Fitting a minibinder to phage tail assembly chaperone G

A binder for this site has to cover nonpolar helical surface while living alongside the acidic and basic side chains around it. The target is phage tail assembly chaperone G from Bacillaceae, and the binder has 63 residues. All structures and outcomes here are model predictions, untested by experiment.

Target sequence: MKIVFKNVEQVDGEIKVNEKVFTIPHANAKHYRQLLKFDETIDYSNMGVEEHDELVGFVCDVFQNQFTIDEFYEGIPAHETVGTLINVFAFVRTGKTPEQLMADQEEEKEKNA

Starting binder: SRERRREALRRLRAALAEAARNGDHSFFYYFGQPLLDYYDEDDVDDEEFVYTAEVVAEVLRRR

The two are predicted to dock like this:
Amino acid sequence: MKIVFKNVEQVDGEIKVNEKVFTIPHANAKHYRQLLKFDETIDYSNMGVEEHDELVGFVCDVFQNQFTIDEFYEGIPAHETVGTLINVFAFVRTGKTPEQLMADQEEEKEKNA
Amino acid sequence: SRERRREALRRLRAALAEAARNGDHSFFYYFGQPLLDYYDEDDVDDEEFVYTAEVVAEVLRRR
């Protein structure tokens, strides 16, 4: 599972995107347990900044703290934030990357066609 | 494509309806709900949005 940070820099009057890639081979059972705990404790229908920071902090823990919460918020484009959380949580819940999940879905469509 | 978007939303809507009937309170249930509302605000074909909807629908299907 990987996550890509896209930091914006200004170099010689031009805007450039600097990419950093972080990877993990798998999530641990402690991360799965924490996901279940979130489902019991967080009101997802009414989240503020504090709740969002808890979810981002969990992403940091899954990636073995290779980046901080602040680094996540600086590195992930605003429009990719929700999708990034979904992908990481799906990886914890299923053990599969988004690519693997989509490959499984395509096989089911072909089988049923 | 627009057909992929339409199919992804159909699957997501069905998965969310089934989750609601089962009393699902998971992250995927609640984070999946706004994806339907977001579609109504943006009529632009967004491949990352479609991909995200497909992921949520697949995770909910596996329950």

At the start, Phe27, Phe28 and Phe31 of binder helix 2 cover a target patch that includes Tyr44, Ile86 and Phe89, while helix 3 runs past target Ile86, Leu101 and Met102. Each mutant is made from and compared with the template, the best design so far.

In the model, His25 to Asn, Phe27 to Trp, Tyr30 to His and Phe31 to Ile together render the binder less sticky toward the target. Trp27 loses target Ile86, His30 loses target Ser45, and Ile31 exchanges target Tyr44, Met47 and Leu55 for Val82. Position 25 stays marginal. The larger indole may fit poorly, though no mutation is isolated. The starting design remains the template.

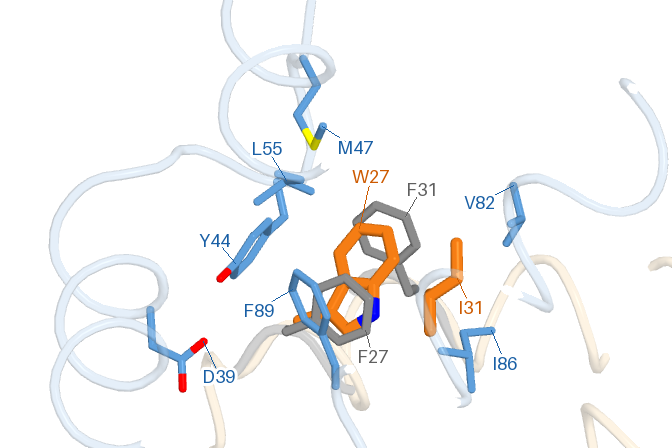
Phe27 to Trp and Phe31 to Ile, old side chains gray and new ones orange, with target residues including Tyr44, Ile86 and Phe89 in blue. Dashes in these pictures mark polar contacts in a single prediction; the text counts only contacts that most of the models share.

With Ala20 to Pro, Tyr30 to His, Thr52 to Asn and Arg62 to Ser, predicted binding comes out stronger than for the template. Ser62 gives up target Leu101 and a salt bridge to Asp104, but removes a positive charge beside target Lys96, and binder Arg61 now reaches target Glu108. That trade may help. Asn52 keeps target Ile86, His30 keeps only target Tyr44, and Pro20 has no lasting contact. This mutant becomes the template.

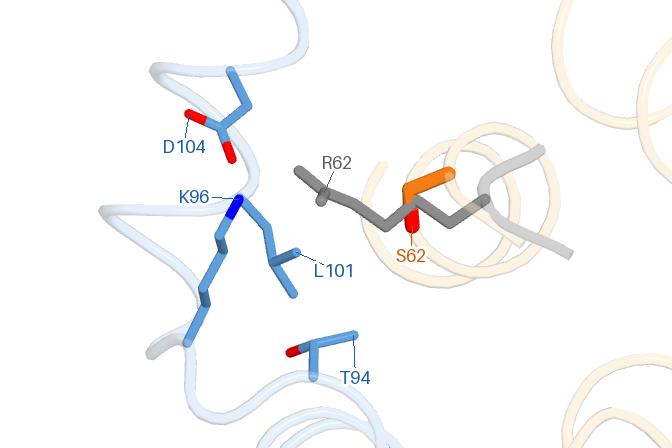
Arg62 to Ser, with target Thr94, Lys96, Leu101 and Asp104.

For Ser26 to Gly with Glu54 to Gln, the computed binding call is weakened relative to the template. Without its hydroxyl, position 26 loses a hydrogen bond to target Asp39, a possible cost in this setting. Gln54 keeps target Met102 and the backbone hydrogen bond with Gln105, and adds packing on the latter. Neither mutation is kept.

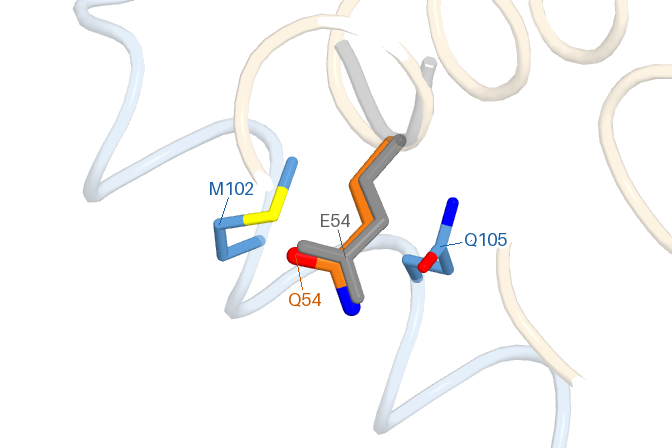
Glu54 to Gln, with target Met102 and Gln105.

Glu58 to Ala with Arg61 to Glu is predicted to be unfavorable for binding. Glu58 lies along target Leu101, Asp104 and Gln105, whereas alanine only grazes that helix. Glu61 forfeits the salt bridge to target Glu108, and binder Arg11 and Glu54 lose contacts with target Gln105. These losses apparently outweigh removing an acid beside target Asp104. The template stands.

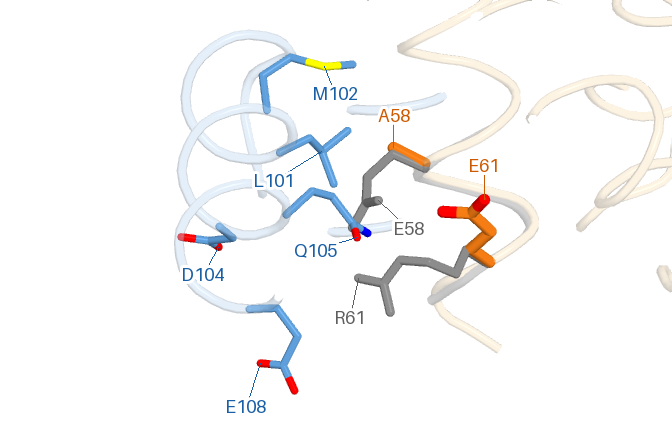
Glu58 to Ala and Arg61 to Glu, with target Leu101, Asp104, Gln105 and Glu108.

When Glu54 to Gln and Glu58 to Ala are modeled, the complex is greatly destabilized. Gln54 holds target Met102 but loses the backbone hydrogen bond with Gln105. Ala58 still touches target Leu101 and Gln105, though not Asp104. Binder Arg11 and Arg61 leave target Gln105 and Glu108, respectively, suggesting that this whole edge loosens. The pair is dropped.

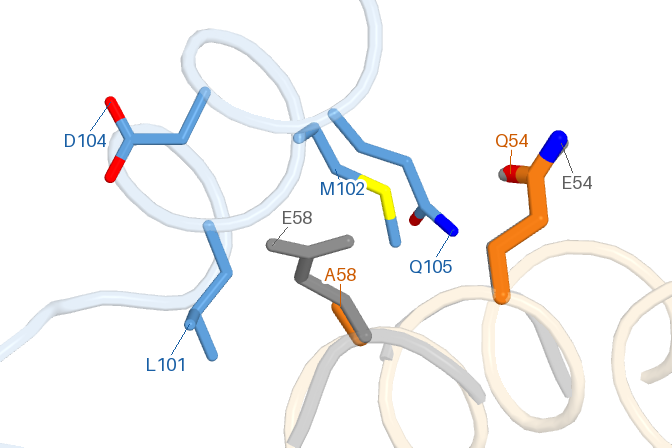
Glu58 to Ala and Glu54 to Gln, with target Leu101, Met102, Asp104 and Gln105.

The next entry is Arg11 to Ala, Asp24 to Arg, Leu35 to Ile and Glu54 to Arg. Predicted verdict: a severely impaired binder. Ala11 cannot reach target Gln105 or Lys109, and reversing the charge at 24 removes a hydrogen bond to target Tyr32 and a salt bridge to Arg93. Arg54 gains bonds to target Gln105 and Glu106, evidently too little to compensate, while position 35 remains peripheral. The template is unchanged.

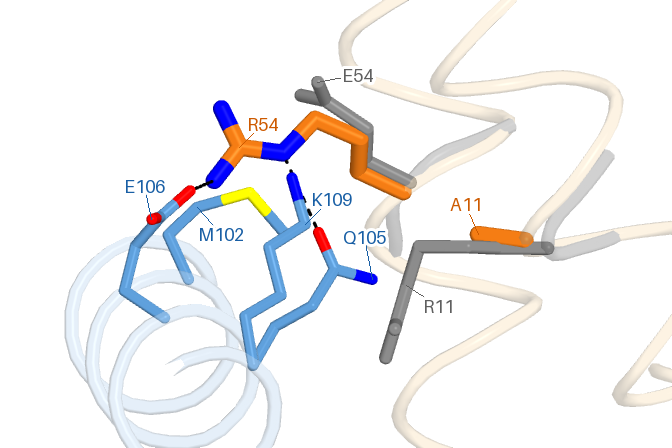
Glu54 to Arg and Arg11 to Ala, with target Met102, Gln105, Glu106 and Lys109.

In the model, Arg21 to Glu, Ser26 to Gly and Glu41 to Asn leave the binder about as sticky as before. Loop positions 21 and 41 have little or no target contact to lose. Gly26 again drops the hydrogen bond to target Asp39, while binder Glu54 gains packing on target Gln105. The serine therefore seems dispensable in some settings. These mutations are not carried forward.

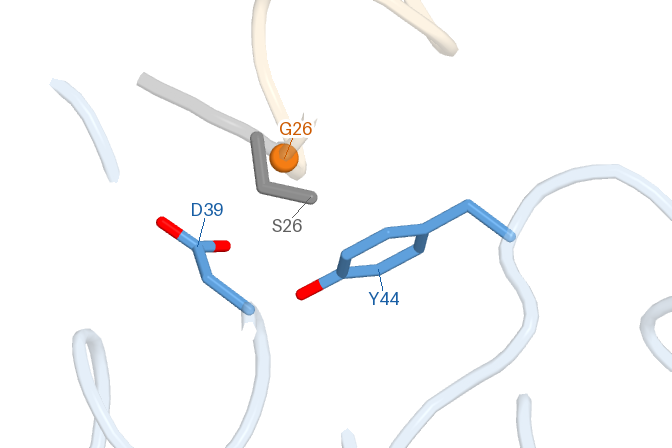
Ser26 to Gly, with target Asp39 and Tyr44.

With Phe31 to Ile and Glu48 to Arg, computed binding comes out stronger than for the template. The compact, branched Ile31 leaves target Tyr44, Met47 and Leu55, keeps Val82 and gains Ile86. Glu48 only brushes the target near acidic Glu80, whereas Arg48 rests on target His79 and hydrogen bonds to its backbone, plausibly a better charge for this neighborhood. Binder Val59 also gains target Arg93 and Leu101. Either mutation could be responsible, and both enter the template.

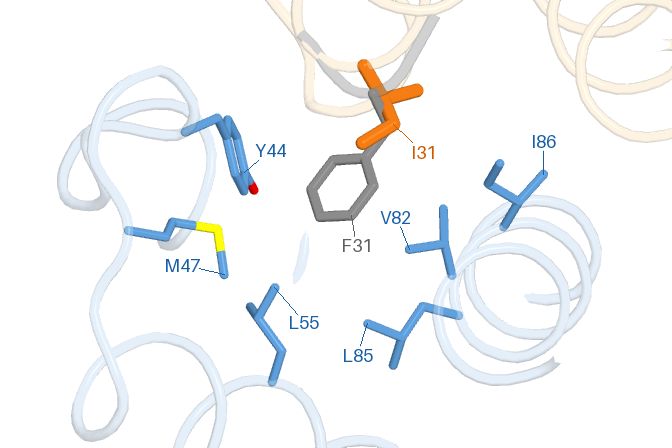
Phe31 to Ile, with target Tyr44, Met47, Leu55, Val82 and Ile86.

For Glu7 to Asp with Ile31 to Thr, the predicted binding call is sharply weakened. Either acid at 7 merely skims target Lys109. Thr31 keeps target Ile86 but loses Val82, and its hydroxyl probably suits this greasy patch poorly. Binder Ser26 loses a hydrogen bond to target Arg93, and Val59 loses its newly gained contacts. The template stays.

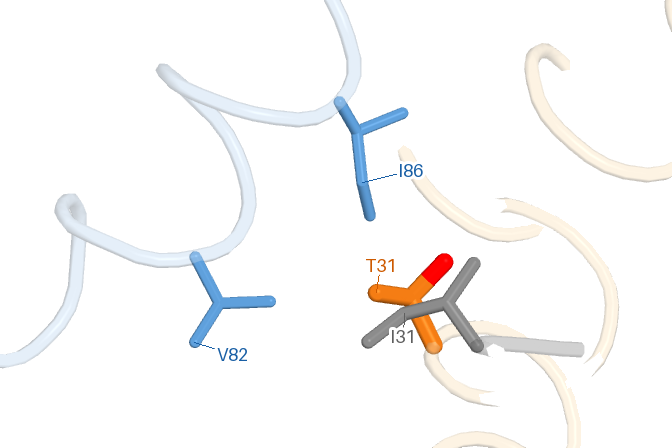
Ile31 to Thr, with target Val82 and Ile86.

His25 to Asn is predicted to be favorable for binding. The histidine hardly meets target Asp39, whereas the smaller amide hydrogen bonds to target Arg93. Nearby, binder Gly23 gains a backbone hydrogen bond to target Asp39, and binder Asp24 bonds to target Tyr32. In exchange, binder Ser26 and Phe27 lose hydrogen bonds to target Arg93 and Asp39, respectively, and Ile31 leaves target Val82. The gain belongs to this single mutation, which joins the template.

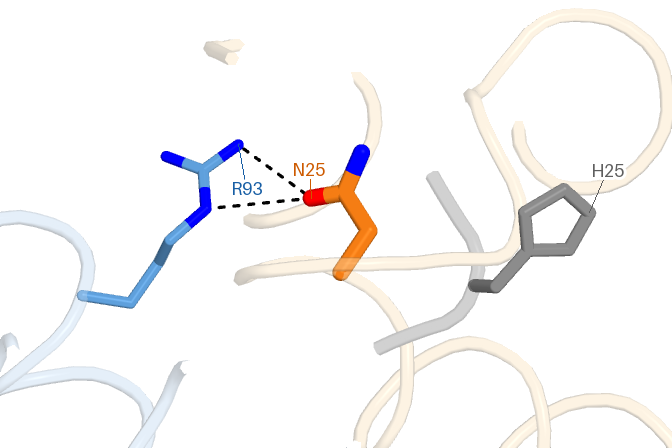
His25 to Asn beside target Arg93, with the old binder overlaid on the new pose.

When Ala19 to Val is modeled, the complex is strongly destabilized. Neither residue holds a target contact, so the effect seems indirect, perhaps from a branched side chain reshaping the loop. Binder Gly23 and Ser26 lose their hydrogen bonds to target Asp39 as Phe27 regains its own, and binder Asp24 stops packing against target Tyr32. Ala19 stays.

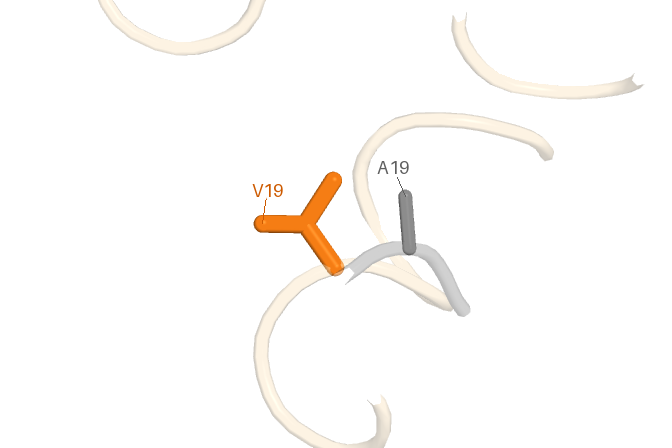
Ala19 to Val, with no target residue near enough to draw.

The next entry is Arg11 to Tyr, Glu54 to Asp, Ala57 to Val and Ser62 to Ala. Predicted verdict: a severely impaired binder. Tyr11 loses target Gln105 and Lys109, and the shorter Asp54 keeps its packing but not the backbone hydrogen bond with target Gln105. Positions 57 and 62 lose only glancing contacts, so the first two mutations are the likelier causes. None is retained.

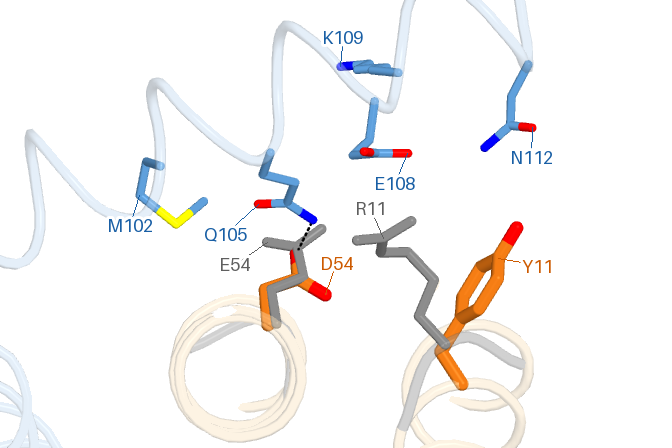
Glu54 to Asp and Arg11 to Tyr, with target Met102, Gln105, Glu108 and Lys109.

In the model, Glu54 to Gln alone renders the binder neither appreciably more nor less sticky. The amide has the same reach as the acid, preserving the packing on target Met102 and Gln105 and the backbone hydrogen bond. Negative charge at 54 thus appears unnecessary here. The template keeps Glu54.

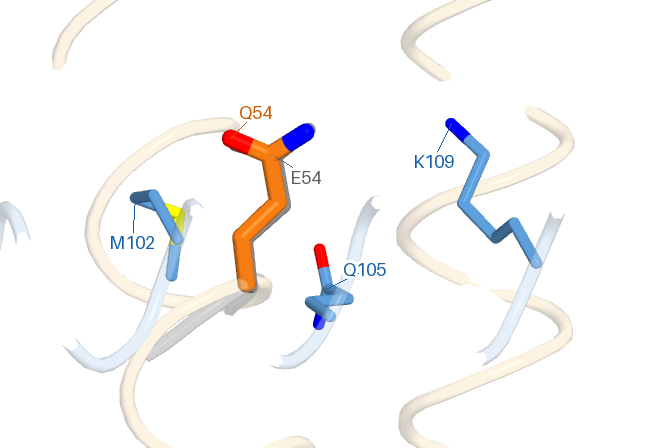
Glu54 to Gln, with target Met102, Gln105 and Lys109.

With Gly23 to Arg, predicted binding comes out weaker than for the template. Arginine forms salt bridges with target Asp39 and Glu40, but the backbone hydrogen bond to Asp39 disappears. Glycine may permit a loop shape worth more than those ion pairs, and it stays.

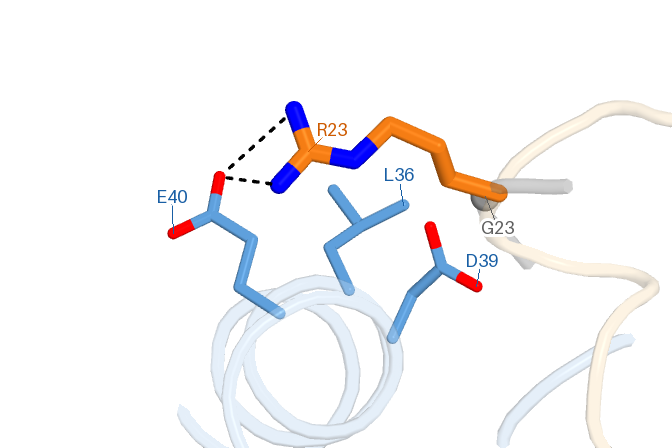
Gly23 to Arg, with target Leu36, Asp39 and Glu40.

For Glu7 to Ile, Asn22 to Gln, Phe28 to Leu and Ile31 to Phe, the computed binding call is greatly weakened. Leu28 keeps target Ala90 but trades Phe89 and Arg93 for Ile86, giving up partners well suited to an aromatic ring. Phe31 adds target Met47 and Val82, while positions 7 and 22 lose faint contacts. Binder Gly23 and Asp24 also lose hydrogen bonds to target Asp39 and Tyr32, so the cause may be shared. The template holds.

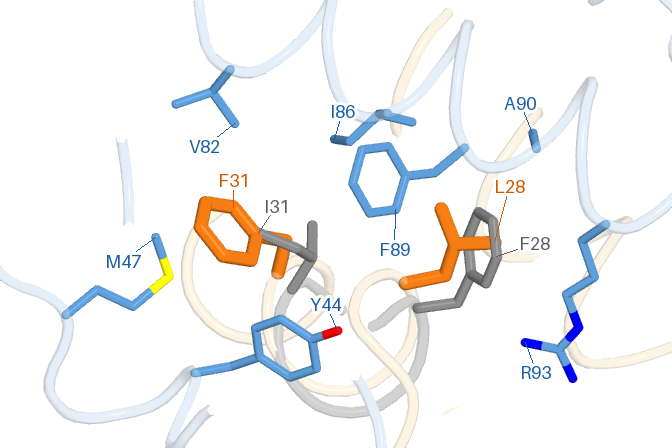
Phe28 to Leu and Ile31 to Phe, with target Met47, Val82, Ile86, Phe89, Ala90 and Arg93.

Glu54 to Gln with Arg61 to Glu is predicted to be unfavorable for binding. A salt bridge to target Glu108 becomes a close pair of acids. Gln54 loses its backbone hydrogen bond, binder Glu58 leaves target Asp104 and Gln105, and binder Arg11 leaves target Lys109. Since Gln54 alone is about neutral, the charge reversal is the likely cause. Both are discarded.

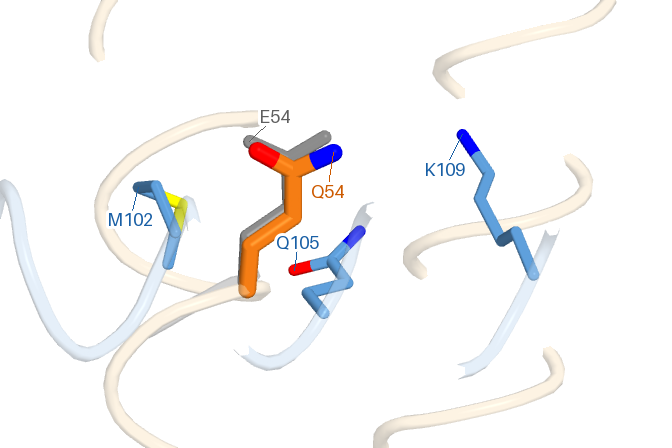
Glu54 to Gln, beside target Met102, Gln105 and Lys109.

When Asn22 to Arg, Ser26 to Gly and Pro34 to Val are modeled, the complex is stabilized. Asn22 only grazes target Asp39, but Arg22 forms a salt bridge with it, perhaps making up for the hydrogen bond lost at 26. Position 34 has no lasting target contact either way, though removing proline may steady helix 2. Binder Asp24 and Arg48 lose backbone-mediated hydrogen bonds with target Arg93 and His79. All three mutations enter the template.

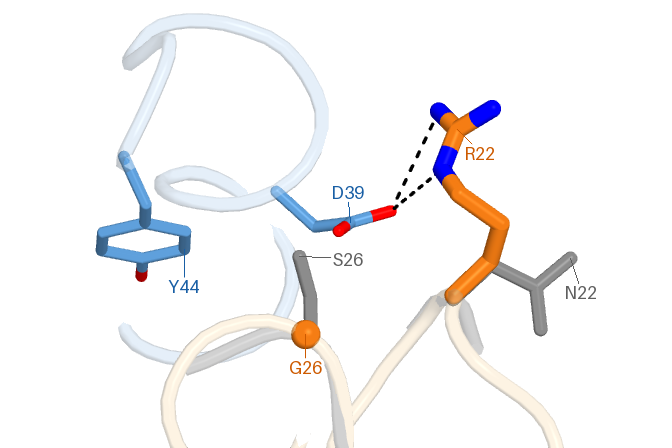
Ser26 to Gly and Asn22 to Arg, with target Asp39 and Tyr44.

The next entry is Asp42 to Gly. Predicted verdict: a roughly equivalent binder. This loop position does not engage the target as either residue, which fits the outcome. The template keeps Asp42.

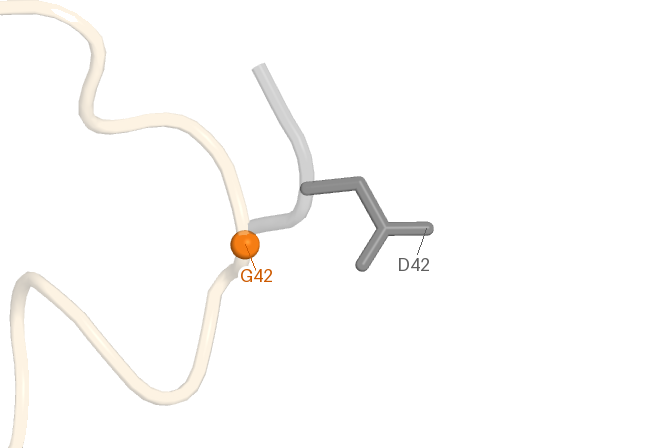
Asp42 to Gly, with no target residue near enough to draw.

The best design carries Ala20 to Pro, Asn22 to Arg, His25 to Asn, Ser26 to Gly, Tyr30 to His, Phe31 to Ile, Pro34 to Val, Glu48 to Arg, Thr52 to Asn and Arg62 to Ser. It is predicted to bind far better than the start, with a confidently modeled interface.

Final binder: SRERRREALRRLRAALAEAPRRGDNGFFYHIGQVLLDYYDEDDVDDERFVYNAEVVAEVLRSR

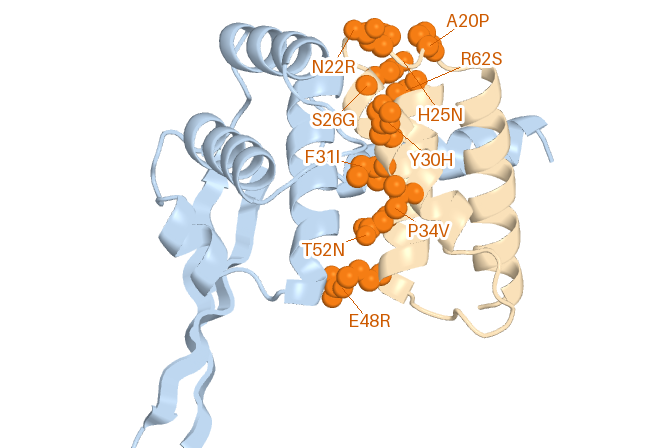
The final complex, target pale blue and binder pale orange, with side chains that differ from the start as orange spheres.

The predictions favor a nonpolar center, with binder Phe27, Phe28 and Ile31 covering target Tyr44, Leu85, Ile86, Phe89 and Ala90. Binder Tyr51, Val55, Val56 and Val59 extend that packing, though they are never varied. Beside it they favor a polar set: basic Arg22 and the Gly23 backbone for target Asp39, acidic Asp24 for target Tyr32 and Arg93, and the small amide Asn25 for target Arg93. Elsewhere they favor arginines at binder 48 and 61, opposite target Glu80 and Glu108, and long polar side chains at binder 11, 54 and 58, around target Gln105.

The predictions disfavor valine at binder 19 and arginine at 23, each tried alone. Less certainly, because the mutations come in groups, they disfavor tryptophan at 27, leucine at 28, threonine at 31, charge reversal at 24 or 61, replacing Arg11, and shortening 54 or 58.